# Fitting a minibinder to the edge of a sheet

How does a small protein grip the edge of a β-sheet? Exposed backbone needs hydrogen-bond partners, greasy side chains need cover, and nearby acids are costly to pull out of water. We meet that problem in a MobA-like NTP transferase domain-containing protein from an unclassified Bacillus.

The target sequence: MNAIEQVKSRVWGIILAAGSSKRMGSPKLLLPYQNKPILWHVLNNSRKSALMGRTIVVNPYIPGLMEAASLPDIETVILNFNTFEGLSSSIKAGLSTVPKEAEGALFLLADQPLLTCCDINRVIGRFYRDKTRPLIVQASYHNQKGHPVLFHRSLFLEFNSLTGERGGKVILQNNKNQVVFADMGKSIEPDIDTVSDYENLNIYDRDDERFICVCKRYPYL

The starting 67-residue binder: MSDDDDDERVYIIIRPIRDGGKRKYYIYLIIVRKSSGRRRSHRIYADEDNLELAILLLLALLRRRRR

Here is the predicted structure of the unmutated complex.
Amino acid sequence: MNAIEQVKSRVWGIILAAGSSKRMGSPKLLLPYQNKPILWHVLNNSRKSALMGRTIVVNPYIPGLMEAASLPDIETVILNFNTFEGLSSSIKAGLSTVPKEAEGALFLLADQPLLTCCDINRVIGRFYRDKTRPLIVQASYHNQKGHPVLFHRSLFLEFNSLTGERGGKVILQNNKNQVVFADMGKSIEPDIDTVSDYENLNIYDRDDERFICVCKRYPYL
Amino acid sequence: MSDDDDDERVYIIIRPIRDGGKRKYYIYLIIVRKSSGRRRSHRIYADEDNLELAILLLLALLRRRRR
């Protein structure tokens, strides 16, 4: 038995699933896509990546979400009962679970089911490309900035000053001269905020070669 | 009156135990006092059949302490 596929980075993933739903009538992350909840695809794709481990931050007041997030493959599920304090509380909750051994935290949006393990690995690979770890690696989609975003551990204390609905954009702005970009080689996928966004998602065939991720090895080595 | 736990933050952490066997979980109730940052935790164990019940029991423990 070989163990070649067991090489992992020292980057911890944080999946933010605690935000307010903008969907009328049902939680958007539980809407079906290709016979699985939208959230399932994010969990499944990130599982295949070179992430050391993952935390998902869940709003426990959303029915069914905790159960959908508590898959056997996830390393940590944190239920944030303080979601009324805004996005900043969910980010801080997620960061509090990152193990000491991790060199950084990579943020994933729970409503991006088309983001592949290869996409995640491109961001991780950029983090390790040079001898010195960059402070921030951000995904770039034909010069449009997006997720994932990876923050070096040395920035974690800076997040402690966030309040309300302030998020990672504040940290990005404060450190804009220290951001390096991972070229994703494709156009950005829109967030799922409306019924129309969800309907547009369903035109993608998961069997299409453009969306199939075959990550046989961690590519940063 | 709305004076319950305004001075505390509450988290529940679920950590699945990975192996070739049955699905099992450690579940932690974490309580942090806002004013001091002092942390208390309670840990329980659950298998896949009891995960939701375990969460409810931890929440019930929290509610009993708030009076």

The binder's first strand pairs with the target strand at Val77 and Leu79, while its helix rests on target Met66 and Phe81. All structures and binding effects here are computed estimates that only experiments could confirm. Every substitution is in the binder, made on the best design so far.

## Design 1

We begin with Arg9Phe, Ile12Pro, Pro16Leu and Ile55Lys. Among their contacts, the original residues touch target Glu85, Leu79, Ile74 and Met66, respectively. The set is predicted to be harmful and is dropped. No reliable binding arrangement emerges, perhaps partly because Pro12 lacks the backbone NH used in strand pairing.

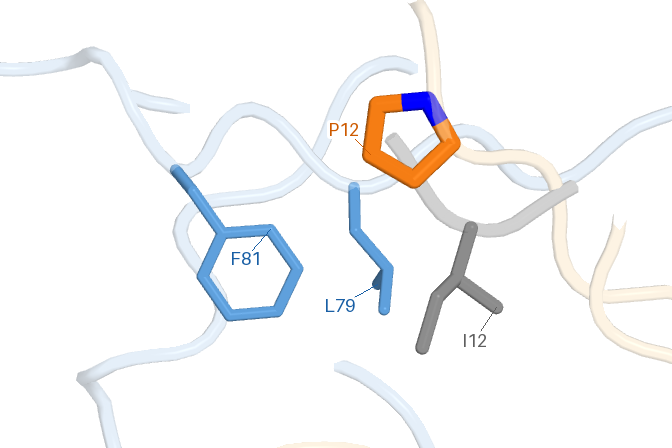
Ile12Pro beside target Leu79 and Phe81, with the old side chain gray, the new one orange and target residues blue. These views use one predicted model apiece and draw its polar contacts as dashes; some don't hold up in repeat predictions, and the text doesn't count them.

## Design 2

Leu59Met changes a helix residue lying against target Phe81. This is a poorer predicted binder, so we keep the starting design. Its placement is uncertain; flexible methionine may fit these surroundings less well than branched leucine.

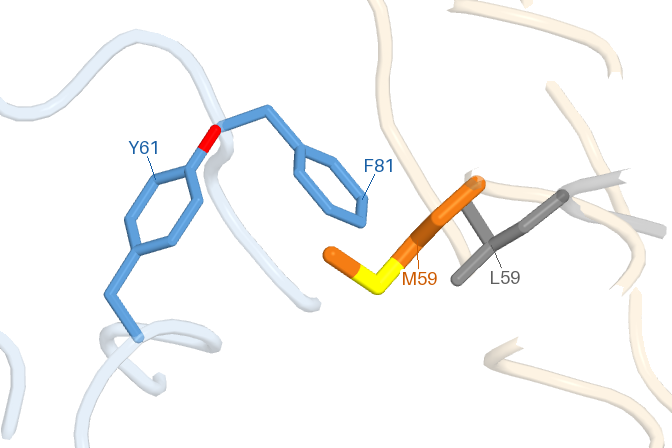
Leu59Met with target Tyr61 and Phe81.

## Design 3

Val10Phe enlarges a strand residue whose backbone hydrogen-bonds to target Asn82. We expect a stronger binder, and carry it forward. Phe10 gives up that bond but meets target Phe81, and binder Ile14 reaches target Leu79. Contact between the aromatic rings probably buries more nonpolar surface.

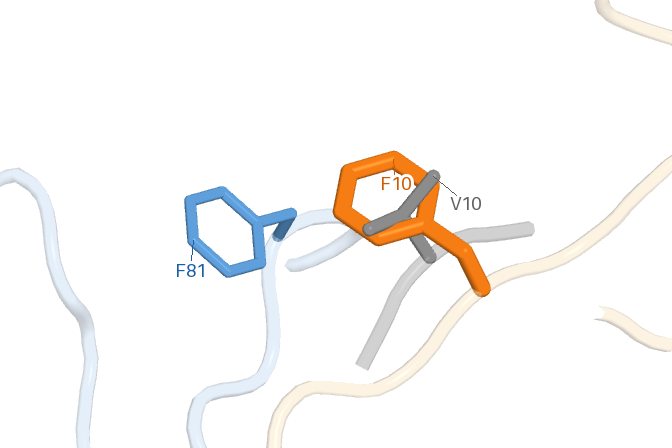
Val10Phe with target Phe81.

## Design 4

Next come Arg9Gln, Tyr25Gln, Glu52Pro and Leu59Gly, at positions beside target Glu85, Ser70, Glu67 and Phe81, respectively. Predicted binding is far weaker, and we discard them. The complex cannot be modelled reliably; proline and glycine may both destabilize the binder's helix.

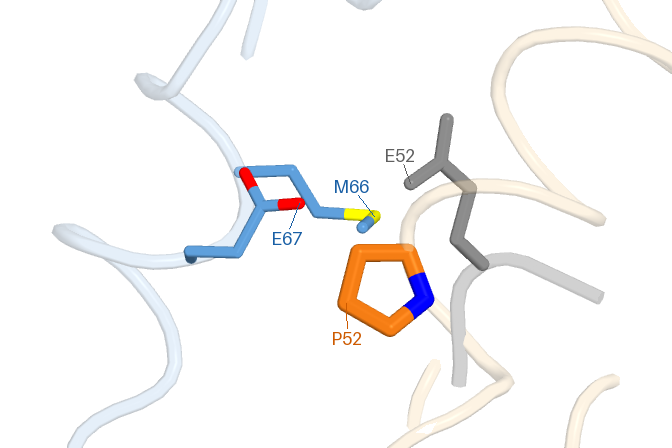
Glu52Pro near target Met66 and Glu67.

## Design 5

Arg15Lys alters a strand residue grazing target Glu75 and Thr76, and Arg18Val removes a loop hydrogen bond to target Asp73's backbone. The pair is predicted to be harmless, but is not kept. Val18 touches target Pro72 instead, possibly offsetting the loss.

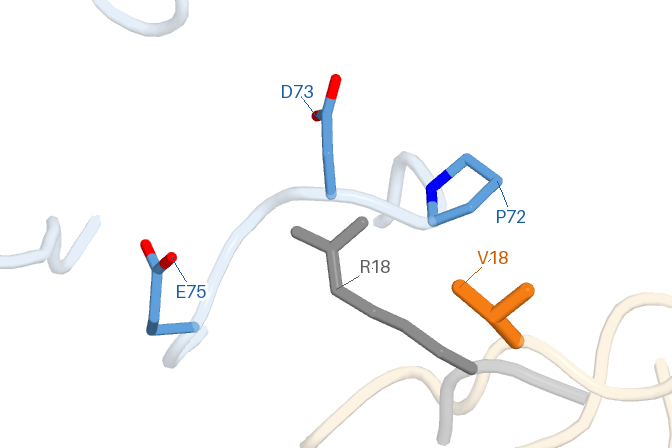
Arg18Val with target Pro72, Asp73 and Glu75.

## Design 6

Now take Phe10Thr, Ile13Asp, Arg18Met and Arg23Lys, whose original residues contact target Phe81, Ile78, Asp73 and Pro72, respectively. This much poorer predicted binder is set aside. It finds no convincing position, plausibly because an aromatic contact disappears and a charge lands beside nonpolar target Ile78.

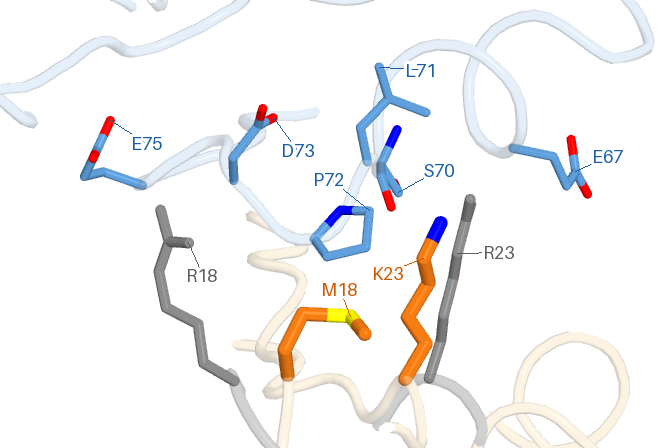
Arg18Met and Arg23Lys, laid onto the earlier design's pose, near target Pro72, Asp73 and Glu75.

## Design 7

Arg9Lys and Lys34Ile both concern target Glu85, which forms a salt bridge with binder Arg9 and brushes binder Lys34. Predicted binding is essentially unchanged, and neither is kept. Neither replacement holds a steady contact, suggesting this bridge contributes little.

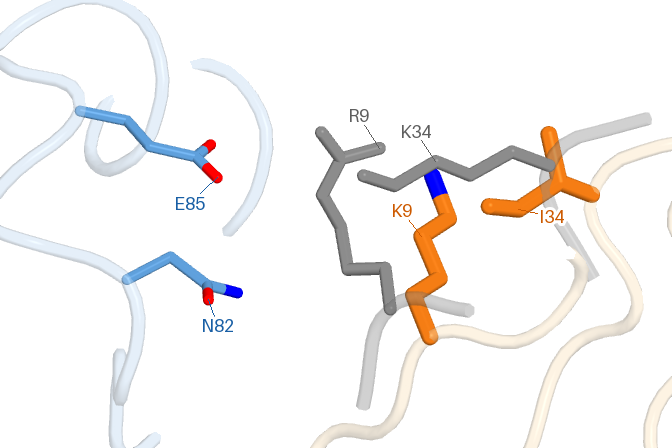
Arg9Lys and Lys34Ile near target Asn82 and Glu85.

## Design 8

Ile12Tyr changes a strand residue nestled against target Leu79 and Phe81; Glu52Lys reverses a helix charge near target Glu67. Together they are predicted to be very harmful and are dropped. No dependable complex emerges. Lysine should relieve repulsion, so crowding by tyrosine seems the likelier cause.

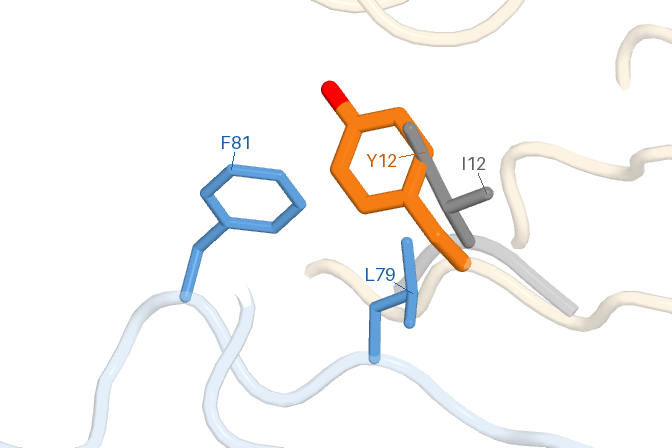
Ile12Tyr with target Leu79 and Phe81.

## Design 9

Tyr11Phe removes the hydroxyl from a strand residue touching target Ile78 and Ala93. We expect a weaker binder, so tyrosine stays. The ring keeps both contacts, but binder Ile14 and Pro16 lose packing farther along. The local contacts do not explain why.

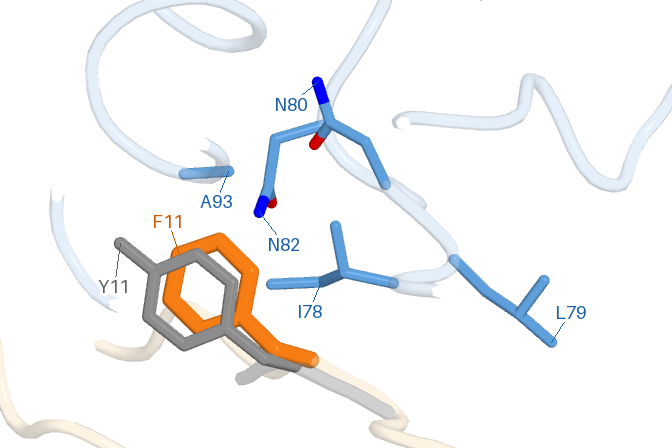
Tyr11Phe near target Ile78, Asn80 and Ala93.

## Design 10

Leu59Met returns, now with binder Phe10 also touching target Phe81. It is again predicted to be harmful and is not kept. Met59 reaches target Tyr61 as well as Phe81, but contacts elsewhere with target Val77 and Met66 disappear, suggesting a shifted fit.

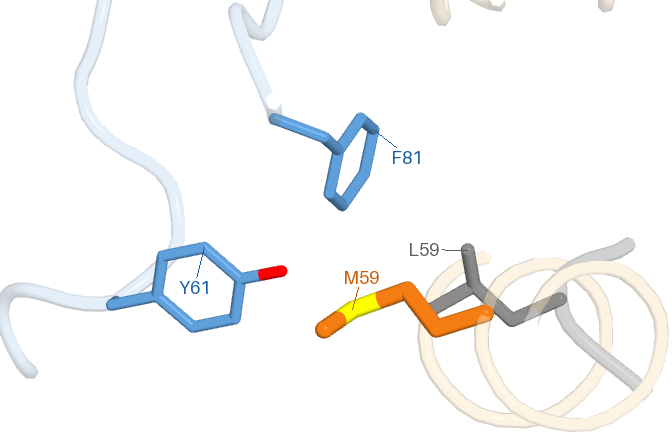
Leu59Met beside target Tyr61 and Phe81.

## Design 11

Pro16Arg replaces a strand residue resting on target Pro72 and Ile74. This better predicted binder becomes the best design so far. Arg16 hydrogen-bonds to target Pro72's backbone and engages target Glu75 through both backbone pairing and a salt bridge. Gaining an NH and a positive charge probably outweighs the packing lost at binder Ile14.

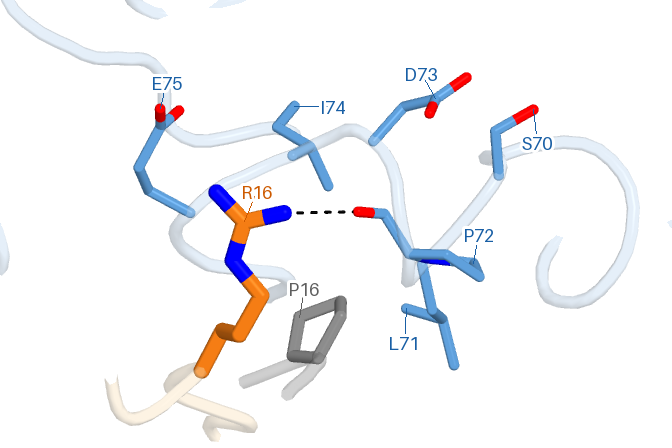
Pro16Arg with target residues Ser70 through Glu75.

## Design 12

Ile12Val shortens the side chain against target Leu79 and Phe81, while Arg16Gln neutralizes the partner of target Glu75. The result is expected to be a weaker binder, and we drop it. Val12 keeps its contacts and Gln16 its hydrogen bonds, so the missing salt bridge is a plausible cause, though smaller valine may contribute.

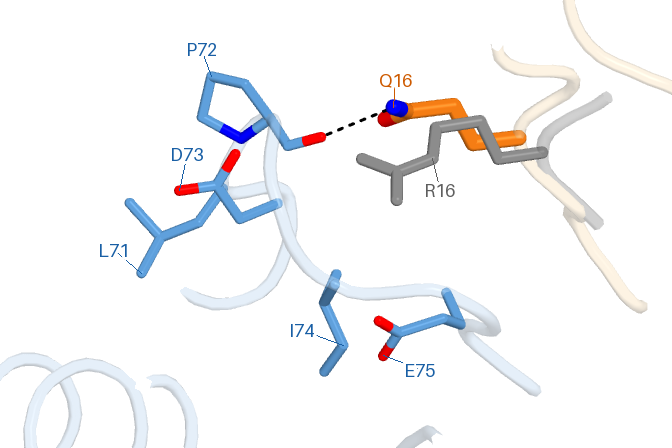
Arg16Gln near target Pro72, Asp73 and Glu75.

## Design 13

Consider Tyr11His, Ile14Val, Arg16Lys and Tyr25Phe. The first three positions contact target Ala93, Val77 and Glu75, respectively; the last skims target Leu71 and Pro72. Predicted binding falls sharply, and none is retained. With the binder's placement unresolved, we cannot single out a cause.

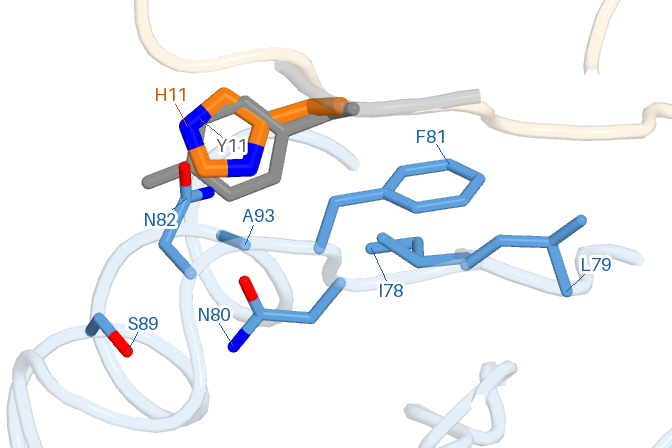
Tyr11His, laid onto the earlier design's pose, near target Ile78, Asn80 and Ala93.

## Design 14

Leu59Met and Leu62Val change neighbours on the helix face covering target Phe81. The pair is predicted to be helpful, and both go forward. Each still touches that ring, and Met59 adds target Leu79. Smaller valine may make room for methionine, although binder Arg16 has also arrived since methionine was tried alone.

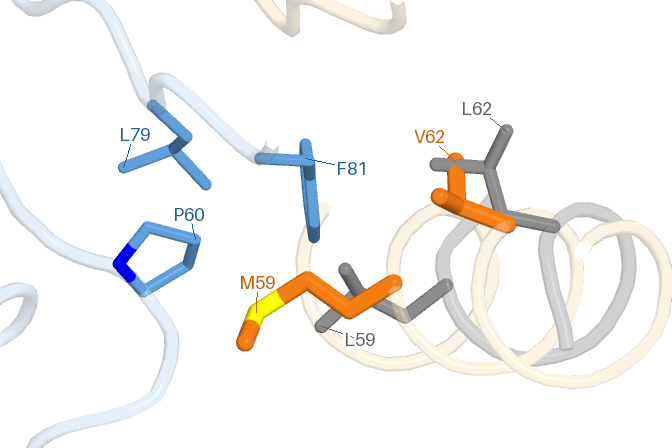
Leu59Met and Leu62Val with target Pro60, Leu79 and Phe81.

## Design 15

We revisit Tyr11Phe, with the tyrosine now against target Asn80 and Ala93. This time it is predicted to be harmless, though it is not adopted. Both contacts persist, so the hydroxyl seems dispensable in this setting.

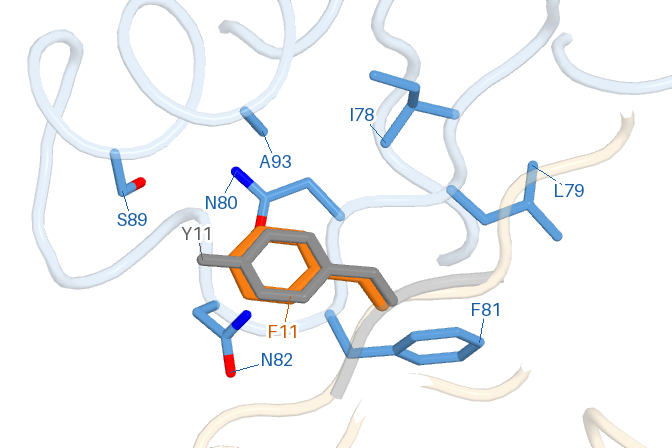
Tyr11Phe near target Asn80, Ser89 and Ala93.

## Design 16

Arg9Gly, Ile12Pro, Arg15Met and Arg16Glu span the pairing strand, at positions beside target Glu85, Leu79, Thr76 and Glu75, respectively. We expect a far weaker binder and discard it. No trustworthy arrangement appears. Glycine and proline probably disturb the strand, while Glu16 would face acidic target Asp73 and Glu75.

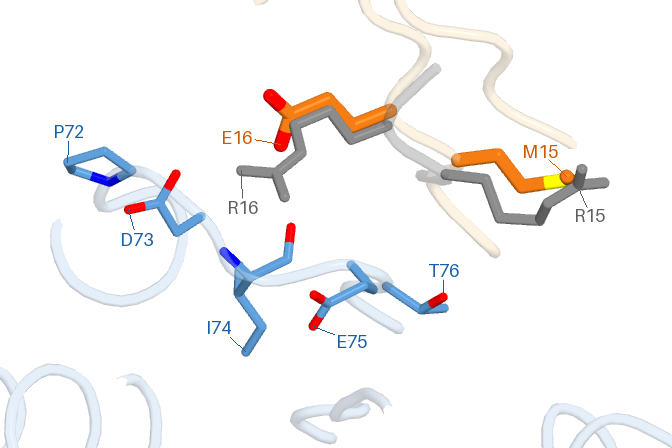
Arg16Glu and Arg15Met, laid onto the earlier design's pose, near target Asp73, Glu75 and Thr76.

## Design 17

Here Tyr11Phe joins His42Lys, Ile55Thr and Arg66Gln. Binder Tyr11 touches target Asn80 and Ala93, and binder His42 has no steady partner. On the binder's helix, Ile55 meets target Met66, and Arg66 hydrogen-bonds to target Phe81's backbone.

The combination is a better predicted binder, and we keep all four. Phe11 and Thr55 retain their partners, Lys42 still has none, and Gln66 switches its hydrogen bond to target Tyr61. That bond may help, but its effect is not isolated.

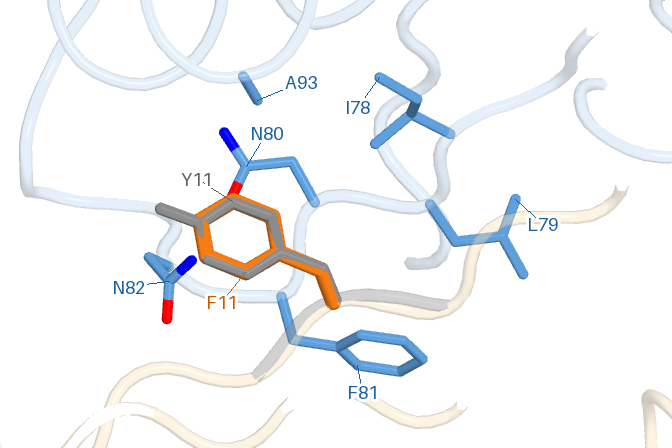
Tyr11Phe near target Asn80, Asn82 and Ala93.

## Design 18

Phe10Tyr and Val62Leu alter contacts with target Phe81, Arg15Gln changes a residue grazing target Thr76, and Arg16Glu replaces the salt-bridge partner of target Asp73 and Glu75. The set is predicted to be very harmful and is dropped. Backbone pairing and the Phe81 contacts survive, but Glu16 loses the salt bridges, making charge repulsion the leading suspect.

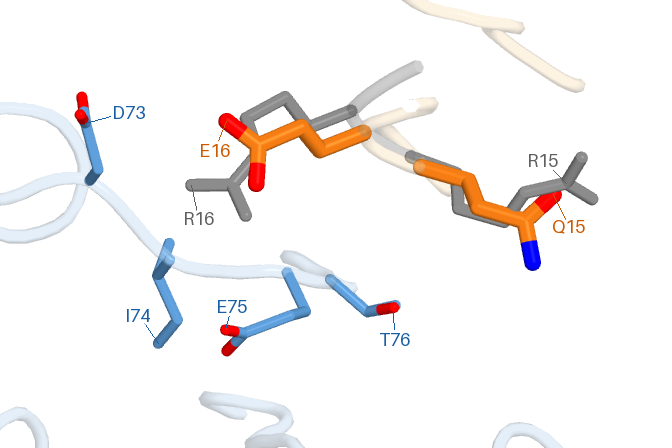
Arg16Glu and Arg15Gln with target Asp73, Ile74, Glu75 and Thr76.

## What this target wants

Design 17 is the overall best, a far better predicted binder than the start.

Its sequence: MSDDDDDERFFIIIRRIRDGGKRKYYIYLIIVRKSSGRRRSKRIYADEDNLELATLLLMALVRRRQR

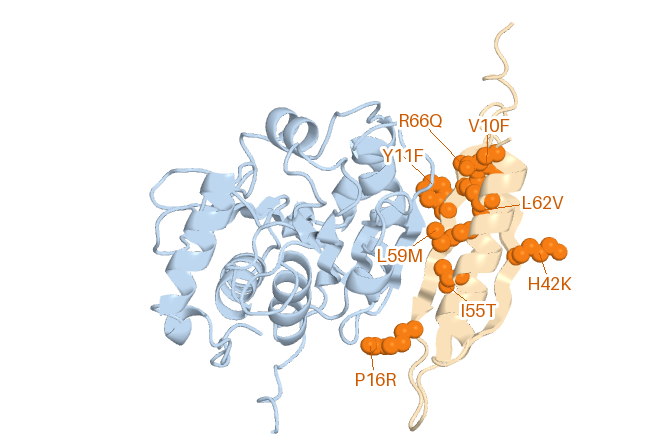
The final complex, with the target pale blue, the binder pale orange and side chains that differ from the start as orange spheres.

The predictions favor a binder strand whose positions 10, 12, 14 and 16 pair with the backbone of target Phe81, Leu79, Val77 and Glu75. The clearest side-chain preferences are phenylalanine at 10, against target Phe81, and arginine at 16, beside target Asp73 and Glu75. Between them, the best design keeps an aromatic ring at 11 and isoleucines at 12 through 14.

On the helix, the predictions favor nonpolar cover for target Phe81, with methionine at 59 appearing in an improvement only alongside valine at 62. Salt bridging to target Glu85 looks optional. Judging from combined substitutions, avoid proline or glycine within the pairing strand or helix, a bulky ring at 12, and negative charge at 13 or 16.